Biochemist: The target is a HicA family addiction module toxin from an Actinomycetes bacterium: MVDPRFPSMKAKQLRRVIDRLGYVRARKGSGSHQTLKAPGRPTIVWAHHDGATLAPGLVHAVLCKQIGLDVEEALALLSKKGR

The starting binder is an antibody Fv: VH: DVQLQESGPSLVKPSQTLSLTCSVTGDSVTSNFWSWIRKFPGNRLEYMGFVNPSGNADYNPSLKSRISITRDTSKNQYYLDLNSVTTEDTATYYCANNALRYWGQGTLVTVSA VL: DIVLTQSPATLSVTPGNSVSLSCRASQSSTSLPHWYQQKSHESPRLLIKYTFMRHSGIPSRFSGSGSGTDFTLSINSVETEDFGMYFCQQNYPLTMTFGGGTKLEIK

Co-folded model of the target and the binder:
Amino acid sequence: MVDPRFPSMKAKQLRRVIDRLGYVRARKGSGSHQTLKAPGRPTIVWAHHDGATLAPGLVHAVLCKQIGLDVEEALALLSKKGR
Amino acid sequence: DVQLQESGPSLVKPSQTLSLTCSVTGDSVTSNFWSWIRKFPGNRLEYMGFVNPSGNADYNPSLKSRISITRDTSKNQYYLDLNSVTTEDTATYYCANNALRYWGQGTLVTVSA
Amino acid sequence: DIVLTQSPATLSVTPGNSVSLSCRASQSSTSLPHWYQQKSHESPRLLIKYTFMRHSGIPSRFSGSGSGTDFTLSINSVETEDFGMYFCQQNYPLTMTFGGGTKLEIK
Repeated sequence: MVDPRFPSMKAKQLRRVIDRLGYVRARKGSGSHQTLKAPGRPTIVWAHHDGATLAPGLVHAVLCKQIGLDVEEALALLSKKGR
Repeated sequence: DVQLQESGPSLVKPSQTLSLTCSVTGDSVTSNFWSWIRKFPGNRLEYMGFVNPSGNADYNPSLKSRISITRDTSKNQYYLDLNSVTTEDTATYYCANNALRYWGQGTLVTVSA
Repeated sequence: DIVLTQSPATLSVTPGNSVSLSCRASQSSTSLPHWYQQKSHESPRLLIKYTFMRHSGIPSRFSGSGSGTDFTLSINSVETEDFGMYFCQQNYPLTMTFGGGTKLEIK
């Protein structure tokens, strides 16, 4: 069971959070898989269709396991603080 | 509790290589991202680059031709080598980790003939 | 590259009064900037993450706001320990960029 505070969301929504962390698309020849880089953060491969619904466990795994955010940091970023 | 400490020479001659060590305690150099940042006279900060848990590094493009960041997992240290220094490389050098959450105390390196 | 321009370069304030420090990015980015404090003879200290989020242990008198290219650090009721340098920082496009800093000093 994943932390119940993590929501499901569309891939497009999670991608916006990833972008806020400073990730940018590295130049590549393929458009179907995107390599995303940010200084001081792990490189990630993004291949999710914008409309795909991502389960809470995947959202948590991407932000906290793959990228390495603290849970509280991840949850704060998932909330709508940008007003 | 993570602690970082910079060490190395305080004076380097122009055209030489500046070499610094960051000693890490309270965490492993294989479990995080480890960065170098420098502060020039006049308080300008510059990010230099990092080494990742797998030992791969990525660098500020402005330094890419002169910089190397490496690590030694057995000593739990990571290193900065900056080649072909000039007086414009005079700065306080900091090691830092985890999106710049933990910082070393900094070491001043003067580049002078 | 993004250039972060901080203003004013120096801000004089009487303790107890409130201040706002400005950070302006040369172009819009989706990356959310951070704020650091550096007091004399100390290492930088993370204050605010992702424009809005106070780092653990940072007093509630510090807050951040902004969007697009304009970002602000606010300090309500400045205390004597708050004097020092303040830097904004943003990740984009593949590096970390720091602003030139604002010195907060006693009036």

Where do they meet?

Structural biologist: The site spans helical residues, including D19 to L21, E73 and L77, and loop residues, including V24, K37 to T43 and D70. Binder residues carry H: or L: for the heavy or light chain, target residues have no prefix, and numbering is sequential along each chain. H:F33 and H:F50 lie against the P39 to P42 stretch, H:R101 pairs with D70 and E73, and L:Y50 sits among L21, E73 and L77. All structures and outcomes here come from computation, not measurement.

Biochemist: Is L:Y50->K/L:F52->Y bad news for binding?

Structural biologist: Yes, the prediction is far worse. In CDR-L2, L:Y50 combines its packing with hydrogen bonds to R41 and E73, while L:F52 rests against K81 and G82. The variant has no reliable pose, so its contacts are unknown. Lysine probably cannot replace the tyrosine ring, though either swap could contribute. The start remains the running best.

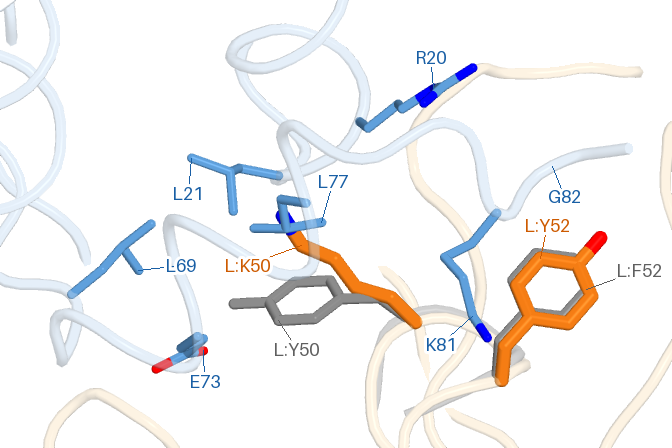
L:Y50->K/L:F52->Y laid onto the earlier pose near L21, E73, L77 and K81, with old side chains gray, new ones orange and target residues blue. The close-ups each come from a single predicted structure, whose polar contacts are dashed; the text counts only contacts that most of the models share.

Biochemist: If we introduce H:D58->E/L:S31->A, should we expect improvement?

Structural biologist: Yes, improvement is expected. H:D58 in CDR-H2 has no lasting contact, whereas glutamate, one methylene longer, reaches K37 and forms a salt bridge. In CDR-L1, serine and alanine both merely graze the D19 to G22 stretch. The bridge is the likelier explanation, but the swaps are not separated. Both enter the running best.

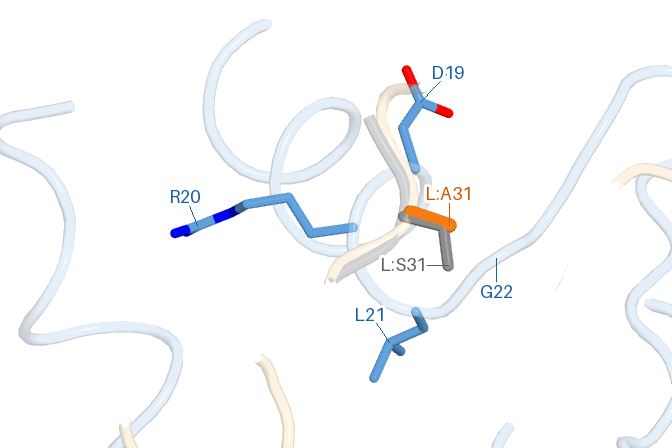
L:S31->A beside D19, R20, L21 and G22.

Biochemist: In what direction, if any, would L:Y50->L/L:L94->T move binding?

Structural biologist: Sharply downward, in the prediction. Leucine cannot make the hydrogen bonds L:Y50 offers R41 and E73, and threonine has less nonpolar surface than L:L94, which lies against V24 and K37 from CDR-L3. These are inferred costs, since the variant cannot be placed with confidence. Neither swap is kept.

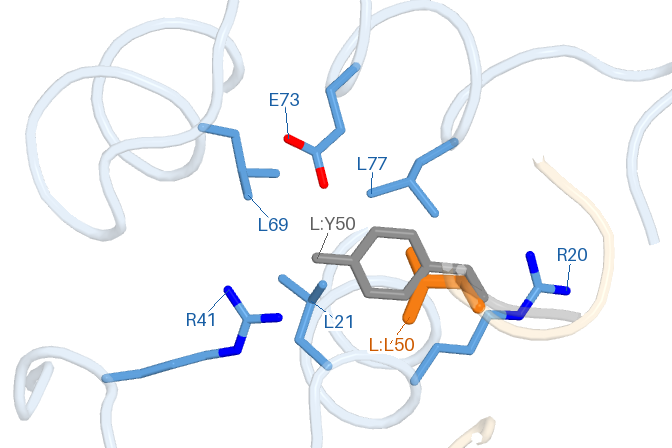
L:Y50->L among L21, R41, E73 and L77.

Biochemist: Evaluate H:F33->P/H:A99->P: better binder, worse binder, or equivalent?

Structural biologist: A better binder, as modelled. In CDR-H1, H:P33 keeps the phenylalanine's contacts with G40, R41 and P42. In CDR-H3, H:P99 meets G40 and R41, where alanine has no stable contact. Two framework residues also join in: H:Y47 hydrogen bonds to the G40 backbone, and L:K49 forms a salt bridge with E73. Proline restricts the backbone, so the pair may hold the binder's loops in a shape that suits the target. This becomes the running best.

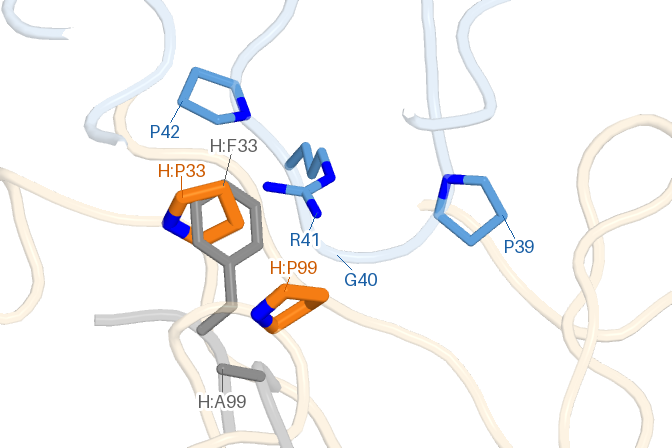
H:F33->P/H:A99->P beside P39, G40, R41 and P42.

Biochemist: Choose one label for L:N91->F/L:L94->N: beneficial, detrimental, or neutral.

Structural biologist: Neutral, by prediction. In CDR-L3, L:F91 keeps the asparagine's contact with P39 and adds G22. L:N94, however, gives up the leucine's contacts with V24 and K37 and only brushes P39. A gain and a loss may cancel. The running best is unchanged.

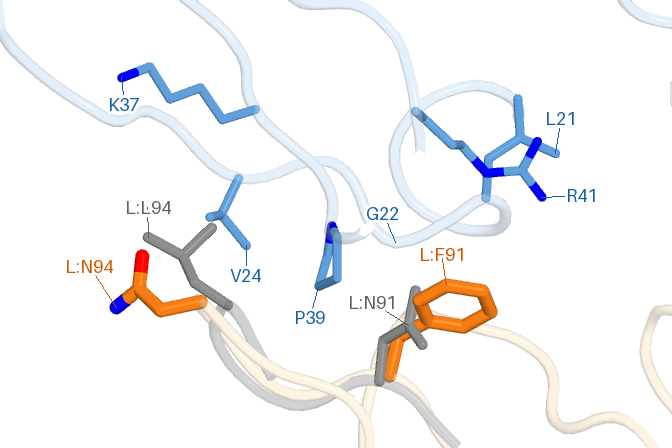
L:N91->F/L:L94->N near G22, V24, K37 and P39.

Biochemist: Label L:T30->K/L:A31->W as a gain, a loss, or neutral for binding.

Structural biologist: A predicted loss. In CDR-L1, lysine adds a salt bridge to the threonine's contact with D19, and tryptophan lies against G22 and V24, where alanine hardly engages. L:N91 also gains a hydrogen bond to the L21 backbone. But the backbone-to-backbone hydrogen bond between L:L32 and R20 disappears, suggesting that the larger side chains shift the loop at a net cost. Both are dropped.

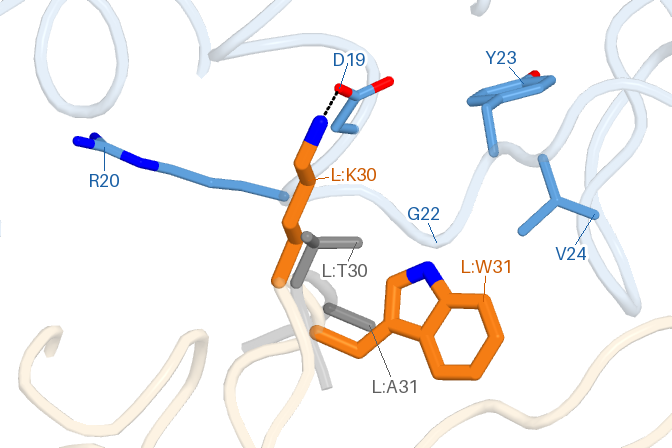
L:T30->K/L:A31->W near D19, R20, G22 and V24.

Biochemist: Would H:R101->I/L:F52->M be bad news for the binder?

Structural biologist: Yes, computed binding is much worse. In the running best, H:R101 of CDR-H3 forms a salt bridge with D70, and L:F52 touches G82. Neither replacement holds a contact with the target. Losing the charge pair plausibly matters, although its share is unknown. The running best stands.

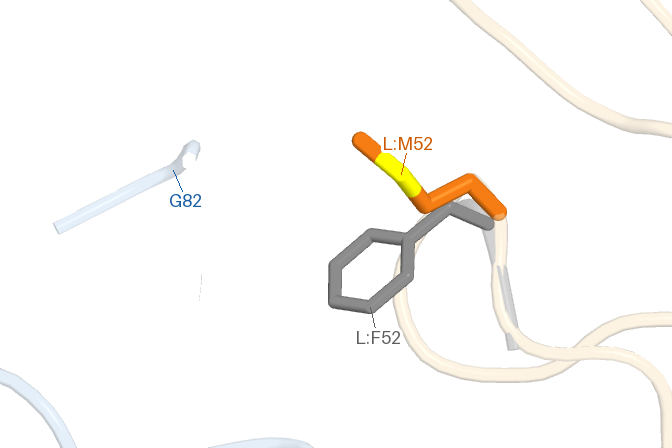
L:F52->M with G82.

Biochemist: Should we expect H:F50->M/H:P99->D to improve the binder?

Structural biologist: No, expect a large decline. H:F50 in CDR-H2 covers P39 and G40, while methionine keeps only G40. Aspartate gives up the proline's fit against G40 and R41 and brings a negative charge close to E73. Lost packing and repulsion may both count, and neither swap carries forward.

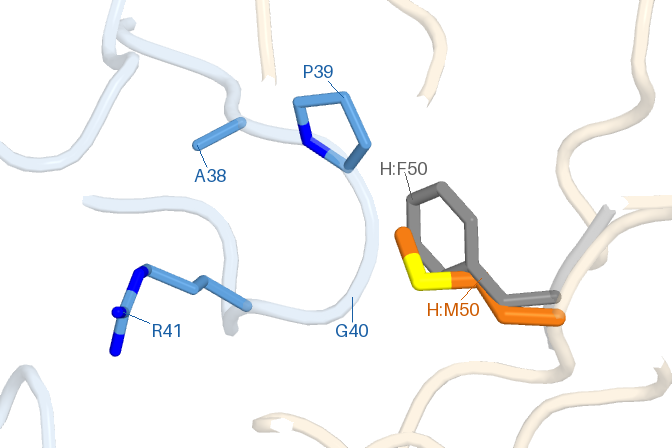
H:F50->M beside A38, P39, G40 and R41.

Biochemist: Which way, if at all, would H:P99->G/L:A31->S move binding?

Structural biologist: Downward, as computed. Glycine only skims G40, where proline sits against both G40 and R41. L:S31 restores the starting residue and, like alanine, makes only glancing contact around D19 to G22. L:N91 gains a hydrogen bond to the L21 backbone, but reduced packing and a looser CDR-H3 may outweigh it. The running best keeps its proline and alanine.

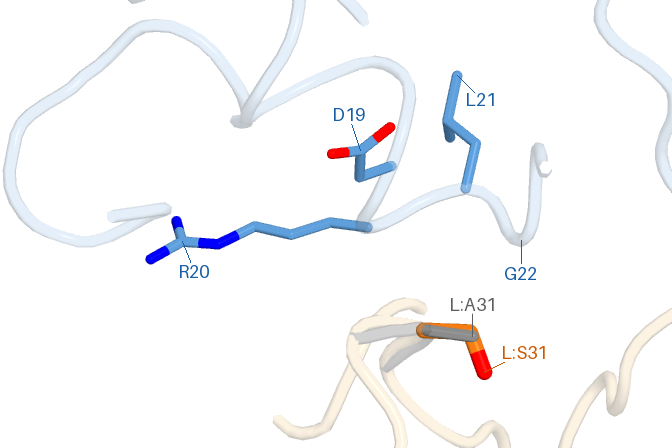
L:A31->S near D19, R20, L21 and G22.

Biochemist: Is H:F50->V/H:E58->R a better binder, a worse one, or equivalent?

Structural biologist: A far worse one, by prediction. Valine loses the phenylalanine's contact with P39 and scarcely reaches G40, and the hydrogen bond from H:Y47 to G40 goes too. Arginine replaces the salt bridge to K37 with two positive charges close together. Both changes look unfavorable, and both are discarded.

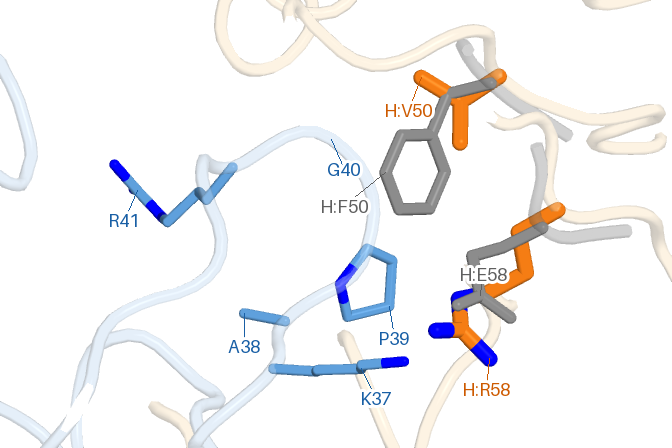
H:F50->V/H:E58->R along K37 to R41.

Biochemist: Is H:R101->Y/L:M96->L beneficial, detrimental, or neutral?

Structural biologist: Detrimental, as modelled. Tyrosine trades the D70 salt bridge for packing and a hydrogen bond with E73, and H:N98 gains a hydrogen bond to the R41 backbone. In CDR-L3, leucine touches P39 as methionine does. The new neutral contacts may not make up for a positive charge at this acidic patch, though L:L96 could share the blame. Neither swap stays.

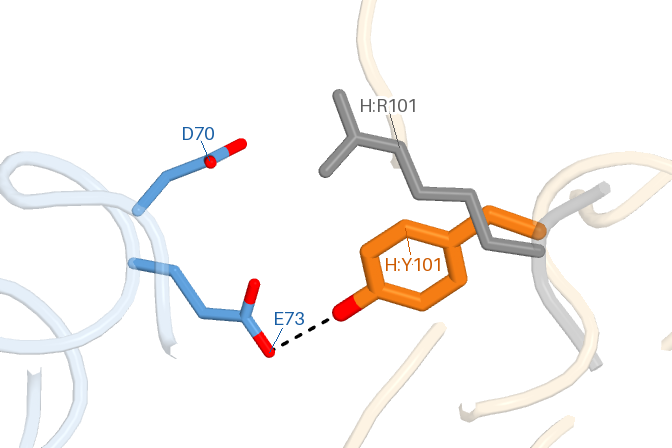
H:R101->Y with D70 and E73.

Biochemist: Gain, loss, or neutral for H:P99->S/L:Y50->T?

Structural biologist: A large predicted loss. The design removes the proline next to G40 and R41 and the tyrosine spanning L21, R41, E73 and L77. Threonine has a hydroxyl but is probably too short to stand in for tyrosine. No trustworthy pose emerges to check that against. The running best holds.

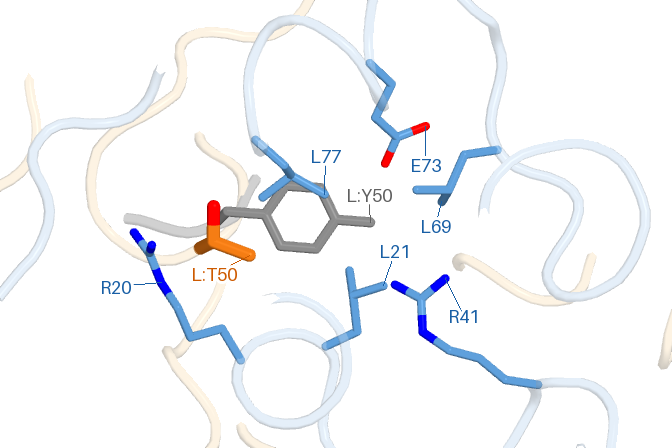
L:Y50->T near L21, R41, E73 and L77.

Biochemist: Is H:N98->D/L:H55->N bad news for binding?

Structural biologist: No, the prediction is good news. H:N98 in CDR-H3 just brushes G68, while aspartate sits near D70 and E73, where like charges would ordinarily repel. In CDR-L2, neither L:H55 nor L:N55 has a persistent target contact. The contacts do not explain this improvement. Both swaps join the running best.

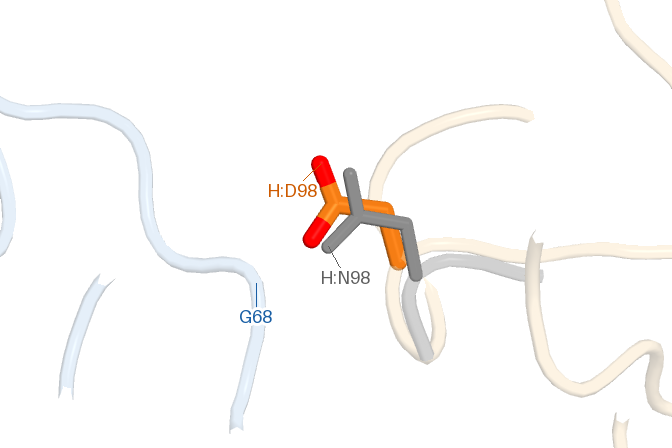
H:N98->D with G68.

Biochemist: If we introduce H:F50->L/L:Y50->N, should the binder improve?

Structural biologist: No, expect a steep decline. Two aromatic rings go at once, one from P39 and G40, the other from L21, E73 and L77. The smaller replacements probably leave those surfaces poorly covered, but the pose is too uncertain to assign new contacts. The design is set aside.

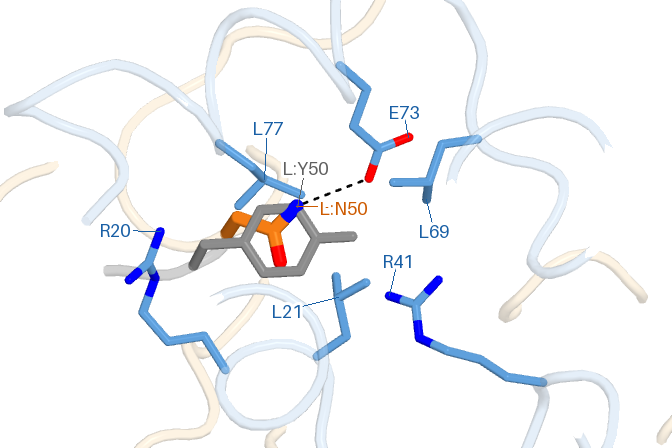
L:Y50->N among L21, R41, E73 and L77.

Biochemist: In what direction, if any, would H:N52->Y/H:P99->L take binding?

Structural biologist: Far downward, in the prediction. In CDR-H2, tyrosine only grazes R41 to T43, as asparagine does. Leucine retains the proline's contacts with G40 and R41, but H:P33 loses P42. Meanwhile L:T30 gains a hydrogen bond to the D19 backbone, and H:D98 is no longer close to E73. These mixed changes hardly account for so large a drop; losing proline's backbone restraint is one possibility. The running best stays.

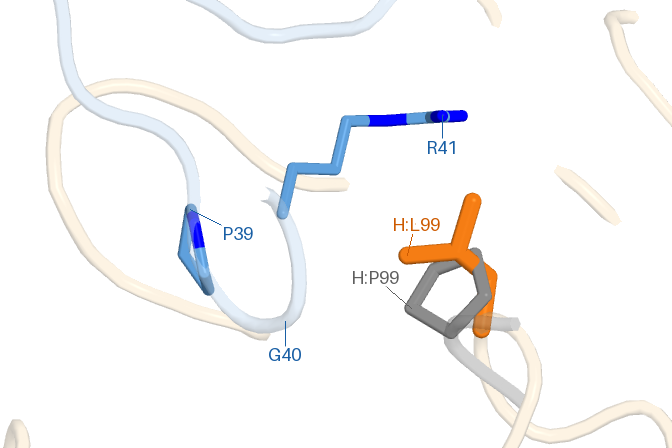
H:P99->L beside P39, G40 and R41.

Biochemist: Evaluate H:F50->L/L:T95->A: better, worse, or equivalent?

Structural biologist: Much worse, as computed. Leucine keeps G40 but loses P39, which both threonine and alanine in CDR-L3 only skim. H:P33 also loses R41 and P42, and H:Y47 loses its hydrogen bond to G40, although L:T30 gains one to the D19 backbone. This suggests that the phenylalanine helps seat the whole target loop. Neither swap is kept.

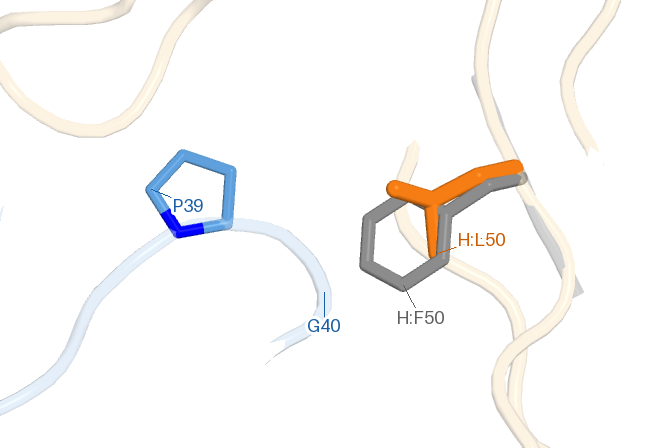
H:F50->L near P39 and G40, with the old binder laid onto the new pose.

Biochemist: Which design is best overall?

Structural biologist: The one carrying H:F33->P/H:D58->E/H:N98->D/H:A99->P/L:S31->A/L:H55->N. It is predicted to bind far better than the start, with a confidently modelled interface. Its sequence is: VH: DVQLQESGPSLVKPSQTLSLTCSVTGDSVTSNPWSWIRKFPGNRLEYMGFVNPSGNAEYNPSLKSRISITRDTSKNQYYLDLNSVTTEDTATYYCANDPLRYWGQGTLVTVSA VL: DIVLTQSPATLSVTPGNSVSLSCRASQSSTALPHWYQQKSHESPRLLIKYTFMRNSGIPSRFSGSGSGTDFTLSINSVETEDFGMYFCQQNYPLTMTFGGGTKLEIK

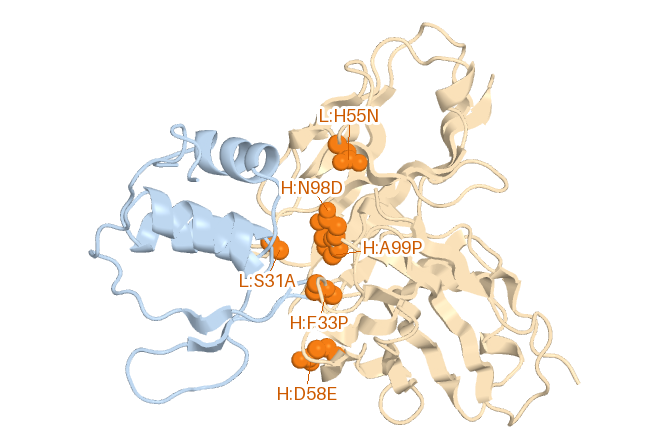
The whole final complex, with the target pale blue, the binder pale orange and side chains that differ from the start as orange spheres.

Biochemist: What does this target want from a binder?

Structural biologist: The swaps come in pairs, so preferences at single positions are inferences. The predictions favor two aromatic anchors: tyrosine at L:50, covering L21 and L77 while hydrogen bonding to R41 and E73, and phenylalanine at H:50, over P39 and G40. They favor compact, rigid prolines at H:33 and H:99 against G40 and R41, with H:Y47 bonding to the backbone of that loop.

Around this core they favor complementary charges: H:E58 for K37, H:R101 for D70 and L:K49 for E73. Nonpolar L:L94 and L:M96 cover V24 and P39, respectively, and a small residue at L:31 is compatible with the backbone bond from L:L32 to R20. H:D98 with L:N55 is favored too, for reasons unclear.

The predictions argue against nonaromatic replacements for either anchor, giving up H:P99, removing the charge at H:101, reversing it at H:58, or crowding CDR-L1. Extra contacts do not reliably improve predicted binding when they displace existing ones.